# A helical minibinder against tail completion protein gp17

This site on gp17, a tail completion protein from Sphingomonadaceae, asks a binder to match several kinds of chemistry at once. Its strands and loops present leucine side chains, exposed backbone around several glycines, and charged groups of both signs. A helical partner has to cover the nonpolar surface while compensating the polar groups that it shields from water.

Target sequence, possibly one domain of the protein: MSKAKAMVEQVAFRELAAAISGATVYQDAPANAAGDLVIIGDLKSASLGGKDQSADRRVGLQIVSLAVAEERAPLLALMDQIEEALDGQSFELEGWTIAFGFQDDDAVLNEDGASYSGISSFTALALAP

Starting binder, 75 residues: PSPAMRRRIDFVKEFFRRVAPDEPPAVVEVFDELVELAFGGDDDALAELEAYAAGSSVDVQAFVEMLGHMVRRAR

All structures here are generated by a model, and every effect on binding is calculated from them rather than measured.

The starting binder meets the site with helices 1 and 4. On helix 1, Phe11, Phe15 and Val19 cover a patch that includes target Leu48, Leu125 and Leu127, while Arg18 pairs with target Asp56. Along helix 4, Asp59 pairs with target Arg58, Met66 and His69 lie across a strand, and Arg73 reaches target Glu84. Each trial is compared with the current lead, the best design up to that point.

## Helix 1, target Asp56 and the leucine patch

Trial 1 is R18E, and computed binding goes down sharply. Binder Arg18 forms a salt bridge with target Asp56, rests against Leu127 and hydrogen-bonds to the backbone of Ala128. The glutamate variant cannot be placed reliably, so its contacts are unknown, but an acid facing Asp56 would plausibly turn attraction into repulsion.

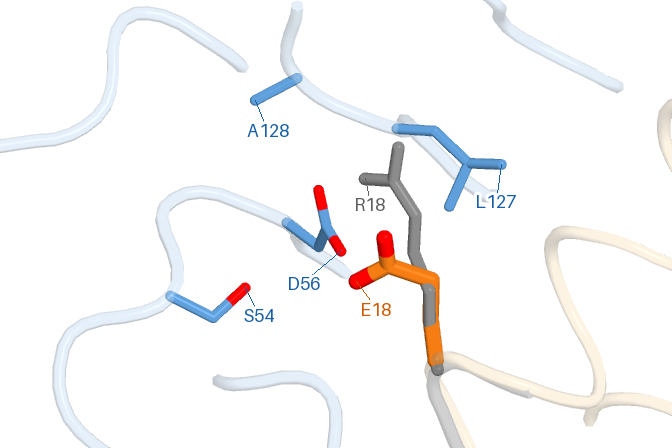
R18E laid onto the earlier design's pose, with the old side chain gray, the new one orange, and target Ser54, Asp56, Leu127 and Ala128 blue. Only one of the repeated predictions is pictured each time, with dashes for its possible hydrogen bonds; the text counts only contacts that most of the models share.

Trial 2, F15A, is favored by the calculation and becomes the current lead. Binder Phe15 lies against target Leu48, Leu125 and Leu127, whereas alanine only grazes Leu127. Lost contact does not itself explain a gain, though the ring may be too bulky for the helix to sit comfortably.

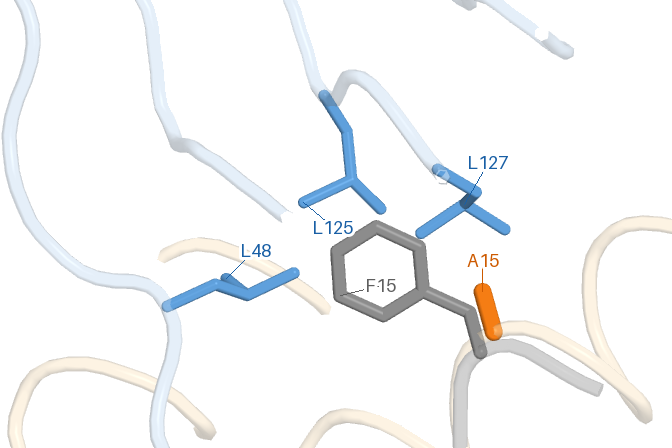
F15A beside target Leu48, Leu125 and Leu127.

With R18N in trial 3, predicted binding is much weaker. In the current lead, Arg18 still engages target Asp56, Leu127 and Ala128; with asparagine, the model finds no dependable binding arrangement. A short, neutral amide probably cannot replace arginine's reach and charge.

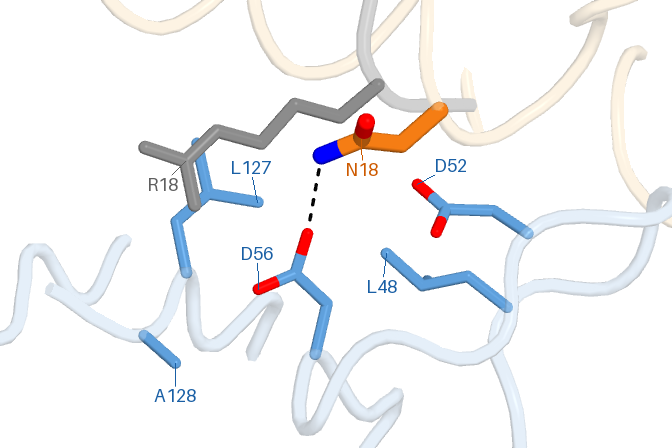
R18N with target Leu48, Asp52, Asp56, Leu127 and Ala128.

Trial 4, R18V, is strongly disfavored by the calculation. Valine can form neither the salt bridge to target Asp56 nor the hydrogen bond to Ala128, and the binder's placement is again uncertain. Acidic, polar and nonpolar replacements all fare badly, which suggests that losing arginine's own interactions is the shared cost.

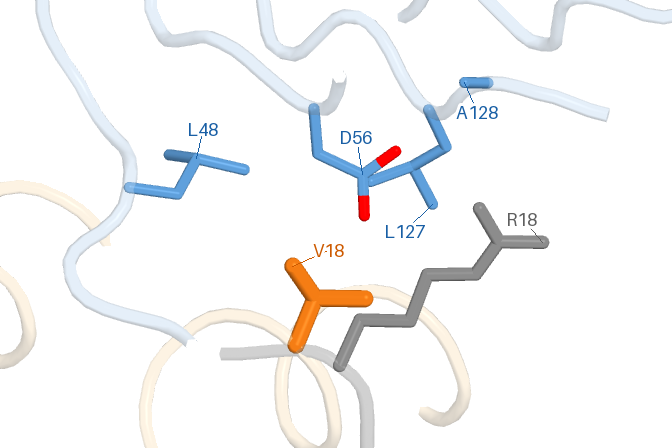
R18V with target Leu48, Asp56, Leu127 and Ala128.

## The edge from target Glu84 to Ser90, and binder helix 2

R73K, in trial 5, leaves computed binding about the same, and arginine stays. Lysine keeps the salt bridge and backbone hydrogen bond to target Glu84, along with contact to Gly88 and Gln89. The hydrogen bond to the target Asp87 backbone disappears, while binder Arg18 gains contact with Asp56. Either long cation seems to serve here.

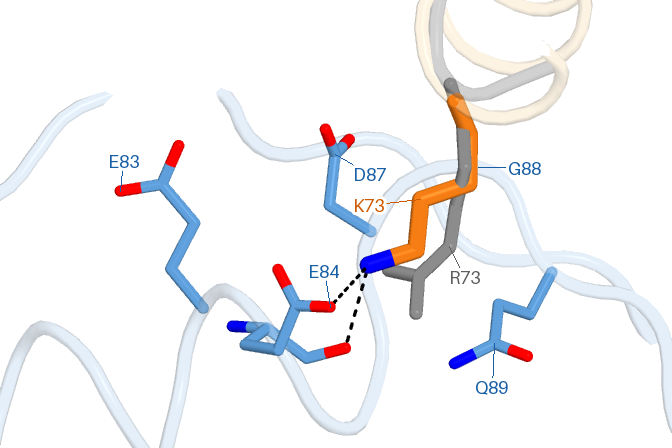
R73K near target Glu84, Asp87, Gly88 and Gln89.

Trial 6 makes G40D, with no appreciable change in predicted binding, and the mutation is not kept. Neither glycine nor aspartate at this helix 2 position has a lasting contact with the target.

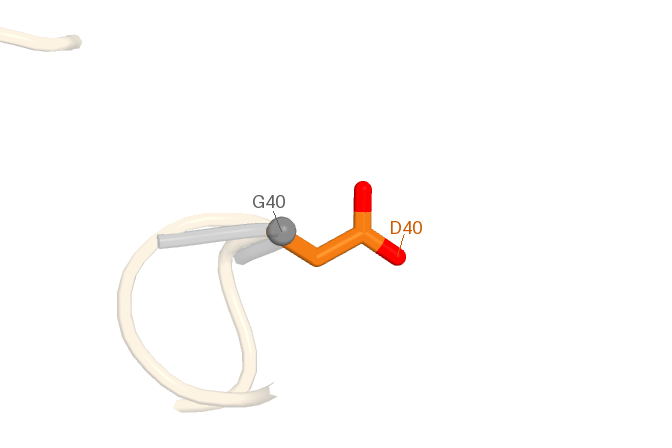
G40D, with no target residue near enough to draw.

Trial 7 introduces R8N, and computed binding goes up by a large margin. On helix 1, Arg8 only brushes target Gly88, whereas Asn8 hydrogen-bonds to the backbones of Gly88 and Ser90 and to the Ser90 side chain. A compact amide that can both donate and accept hydrogen bonds appears well matched to this exposed strand.

Elsewhere, binder Phe11 gains contact with target Ile98, Val19 with Gly49 and Phe63 with Leu48, while binder Met66 loses touch with target Ala124. The current lead now carries R8N and F15A.

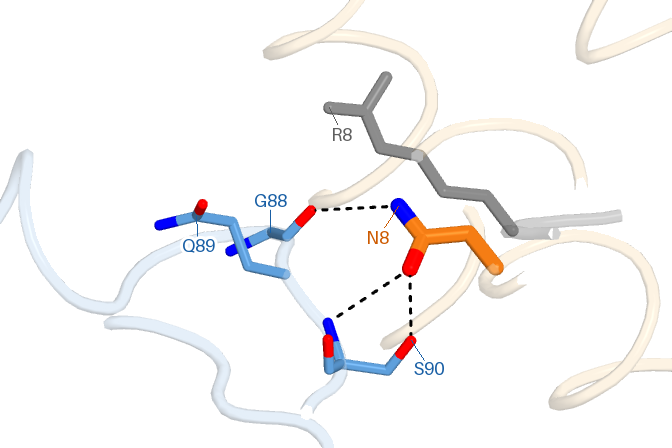
R8N alongside target Gly88, Gln89 and Ser90.

## The middle of helix 4 and the target strands

In trial 8, M66R makes predicted binding far weaker. Binder Met66 stretches over target Ala99, Phe100, Gly101 and Leu125, and arginine trades these for Thr123. Binder Asp59 also loses its contact with Leu48 and its hydrogen bond to Gly49. New interactions, including a salt bridge from binder Arg73 to target Asp87, do not compensate. A charged group is probably ill suited to this shallow, mostly nonpolar surface.

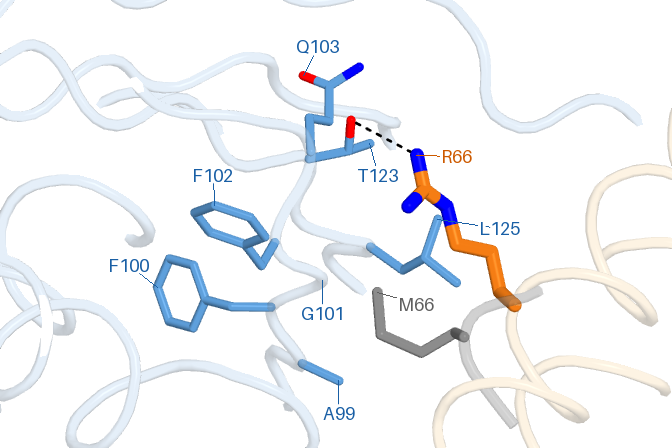
M66R with target Ala99 to Gln103, Thr123 and Leu125.

Trial 9 tests M70T, which the calculation heavily disfavors. Both side chains touch target Gly88, so the visible differences lie elsewhere: binder Asn8 loses its hydrogen bonds to the Gly88 and Ser90 backbones, and Phe11 loses target Ile98. Methionine may support the seating of helix 1 in a way that the shorter, branched threonine cannot.

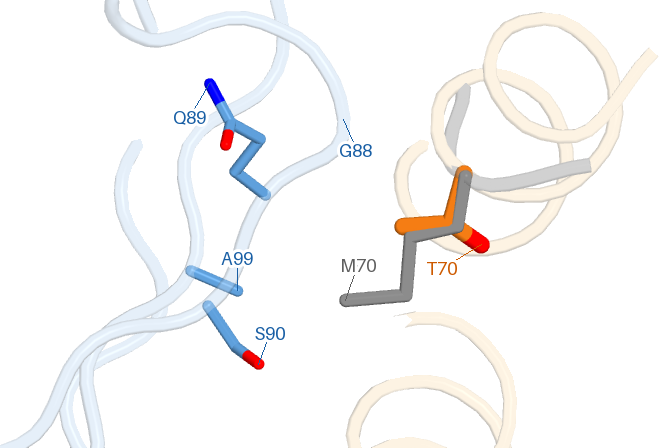
M70T near target Gly88, Gln89, Ser90 and Ala99.

M66Y follows in trial 10, and computed binding goes down steeply. Tyrosine retains target Phe100, Gly101 and Leu125 but gives up Ala99. Helix 1 gains contacts at target Leu127 and Asp56, yet Asn8 loses its bonds to Ser90 and Phe11 leaves Ile98. The rigid ring may shift the binder where flexible methionine can adapt.

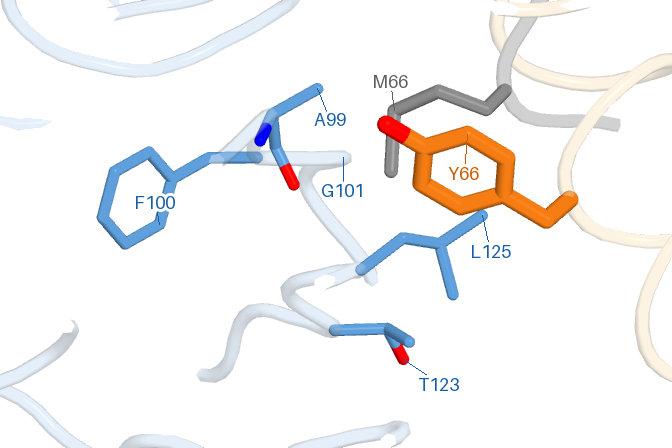
M66Y with target Ala99, Phe100, Gly101, Thr123 and Leu125.

Trial 11, F63V, gives stronger predicted binding and joins R8N and F15A in the current lead. Binder Phe63 contacts target Leu48, Leu125 and Leu127, while valine scarcely reaches Leu125. Meanwhile, binder Ala15 settles against Leu127 and Arg18 against Asp56. As at position 15, removing a ring from the leucine patch may relieve crowding.

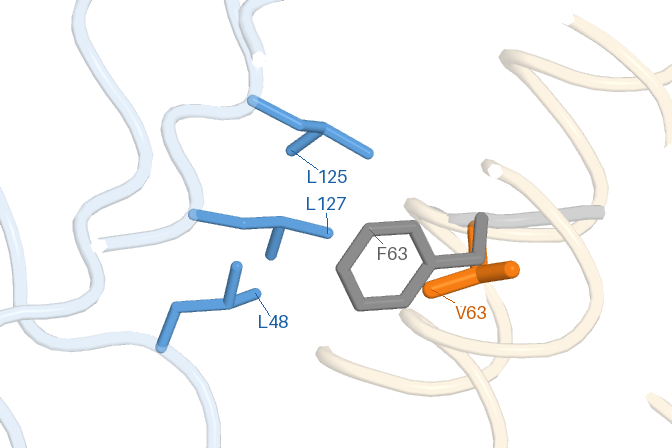
F63V facing target Leu48, Leu125 and Leu127.

## The leucine patch, the rim and the outer surface

Trial 12 is A15T, and predicted binding holds level, so alanine remains. Both residues rest on target Leu127, suggesting that there is room for a small branched side chain but no benefit from it.

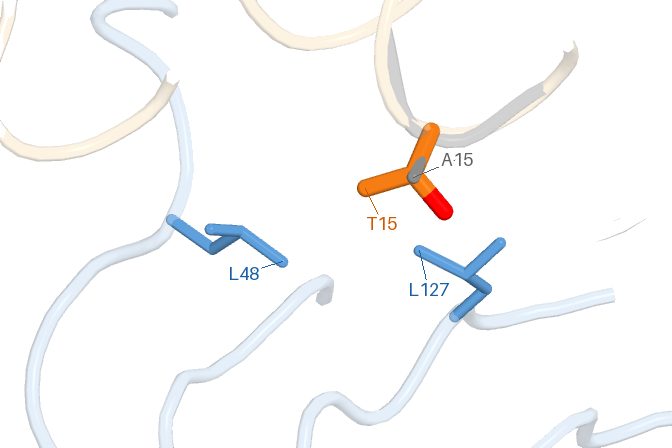
A15T beside target Leu48 and Leu127.

The calculation is indifferent to R7T in trial 13, and the current lead stands. Arginine and threonine alike make only glancing contact with target Ser90, so binder position 7 seems to contribute little.

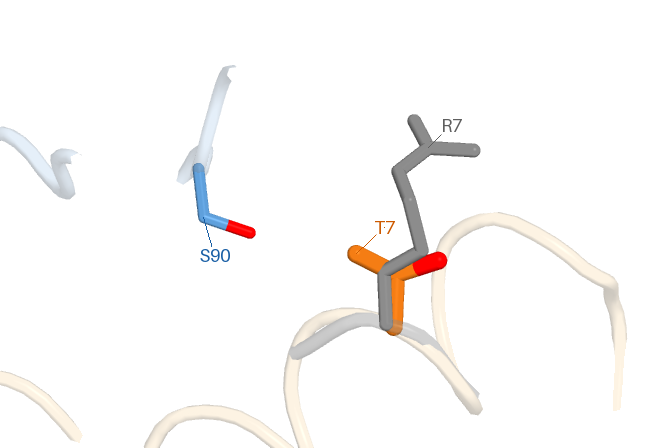
R7T near target Ser90.

With A62E in trial 14, computed binding is essentially unchanged, and the mutation is left out. Binder Ala62 skims target Arg58 and Leu125. Glutamate lies more fully against Arg58, and binder Glu14 gains contact with Leu127. Despite the opposite charges, no salt bridge from Glu62 appears, perhaps because Arg58 already pairs with binder Asp59.

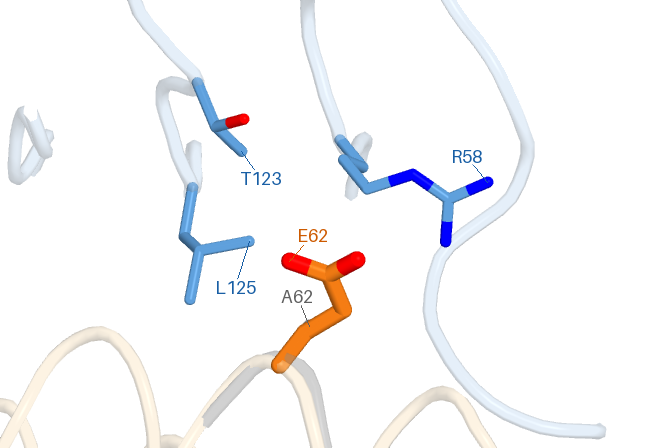
A62E with target Arg58, Thr123 and Leu125.

Trial 15 repeats R73K on the current lead, and it is neither favored nor disfavored. This time lysine reproduces all of arginine's contacts, including the salt bridge to target Glu84 and the backbone hydrogen bond to Asp87. Arg73 is retained.

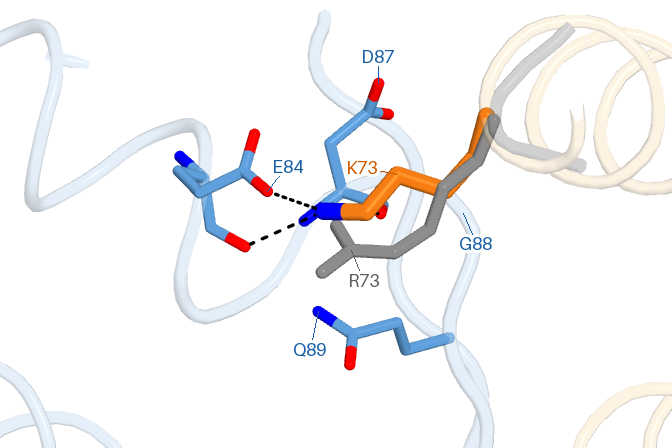
R73K beside target Glu84, Asp87, Gly88 and Gln89.

A26E, in trial 16, makes little difference to predicted binding and is not carried forward. The position lies on helix 2, where neither residue consistently meets the target.

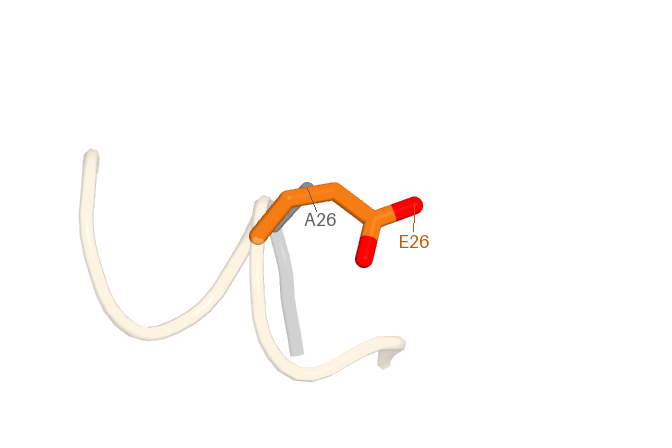
A26E, with no target residue within drawing distance.

## What the target asks of a binder

The best design overall comes from trial 11 and carries R8N, F15A and F63V. Its interface is modelled with confidence, and its predicted binding is far stronger than that of the starting binder.

Final sequence: PSPAMRRNIDFVKEAFRRVAPDEPPAVVEVFDELVELAFGGDDDALAELEAYAAGSSVDVQAVVEMLGHMVRRAR

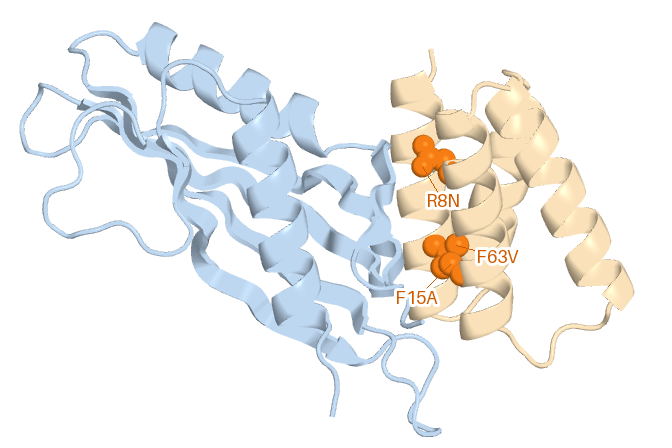
The final complex, with the target pale blue, the binder pale orange and the side chains of R8N, F15A and F63V as orange spheres.

The predictions favor polar anchors around a nonpolar center of modest bulk. On the binder, that means arginine at 18 for target Asp56 and Ala128, asparagine at 8 for target Gly88 and Ser90, and either arginine or lysine at 73 for target Glu84. Over the leucine patch, smaller side chains do better than phenylalanine: alanine or threonine at 15, and valine at 63. Methionine is preferred to the alternatives tried at 66 and 70.

Binder Phe11 and Val19 add nonpolar contact, while Asp59, Glu65 and His69 make polar links to target Arg58, Gln103 and Asp87, respectively. No trial varies these, so their importance is inferred from the modelled structure alone. Positions 7, 26, 40 and 62 each tolerate the one mutation tested.

The calculations argue against replacing Arg18 with an acid or a short neutral residue, putting arginine or tyrosine at 66, and shortening Met70 to threonine. They also caution against judging a side chain by how much target it touches, since a mutation on one helix can alter the contacts of the other.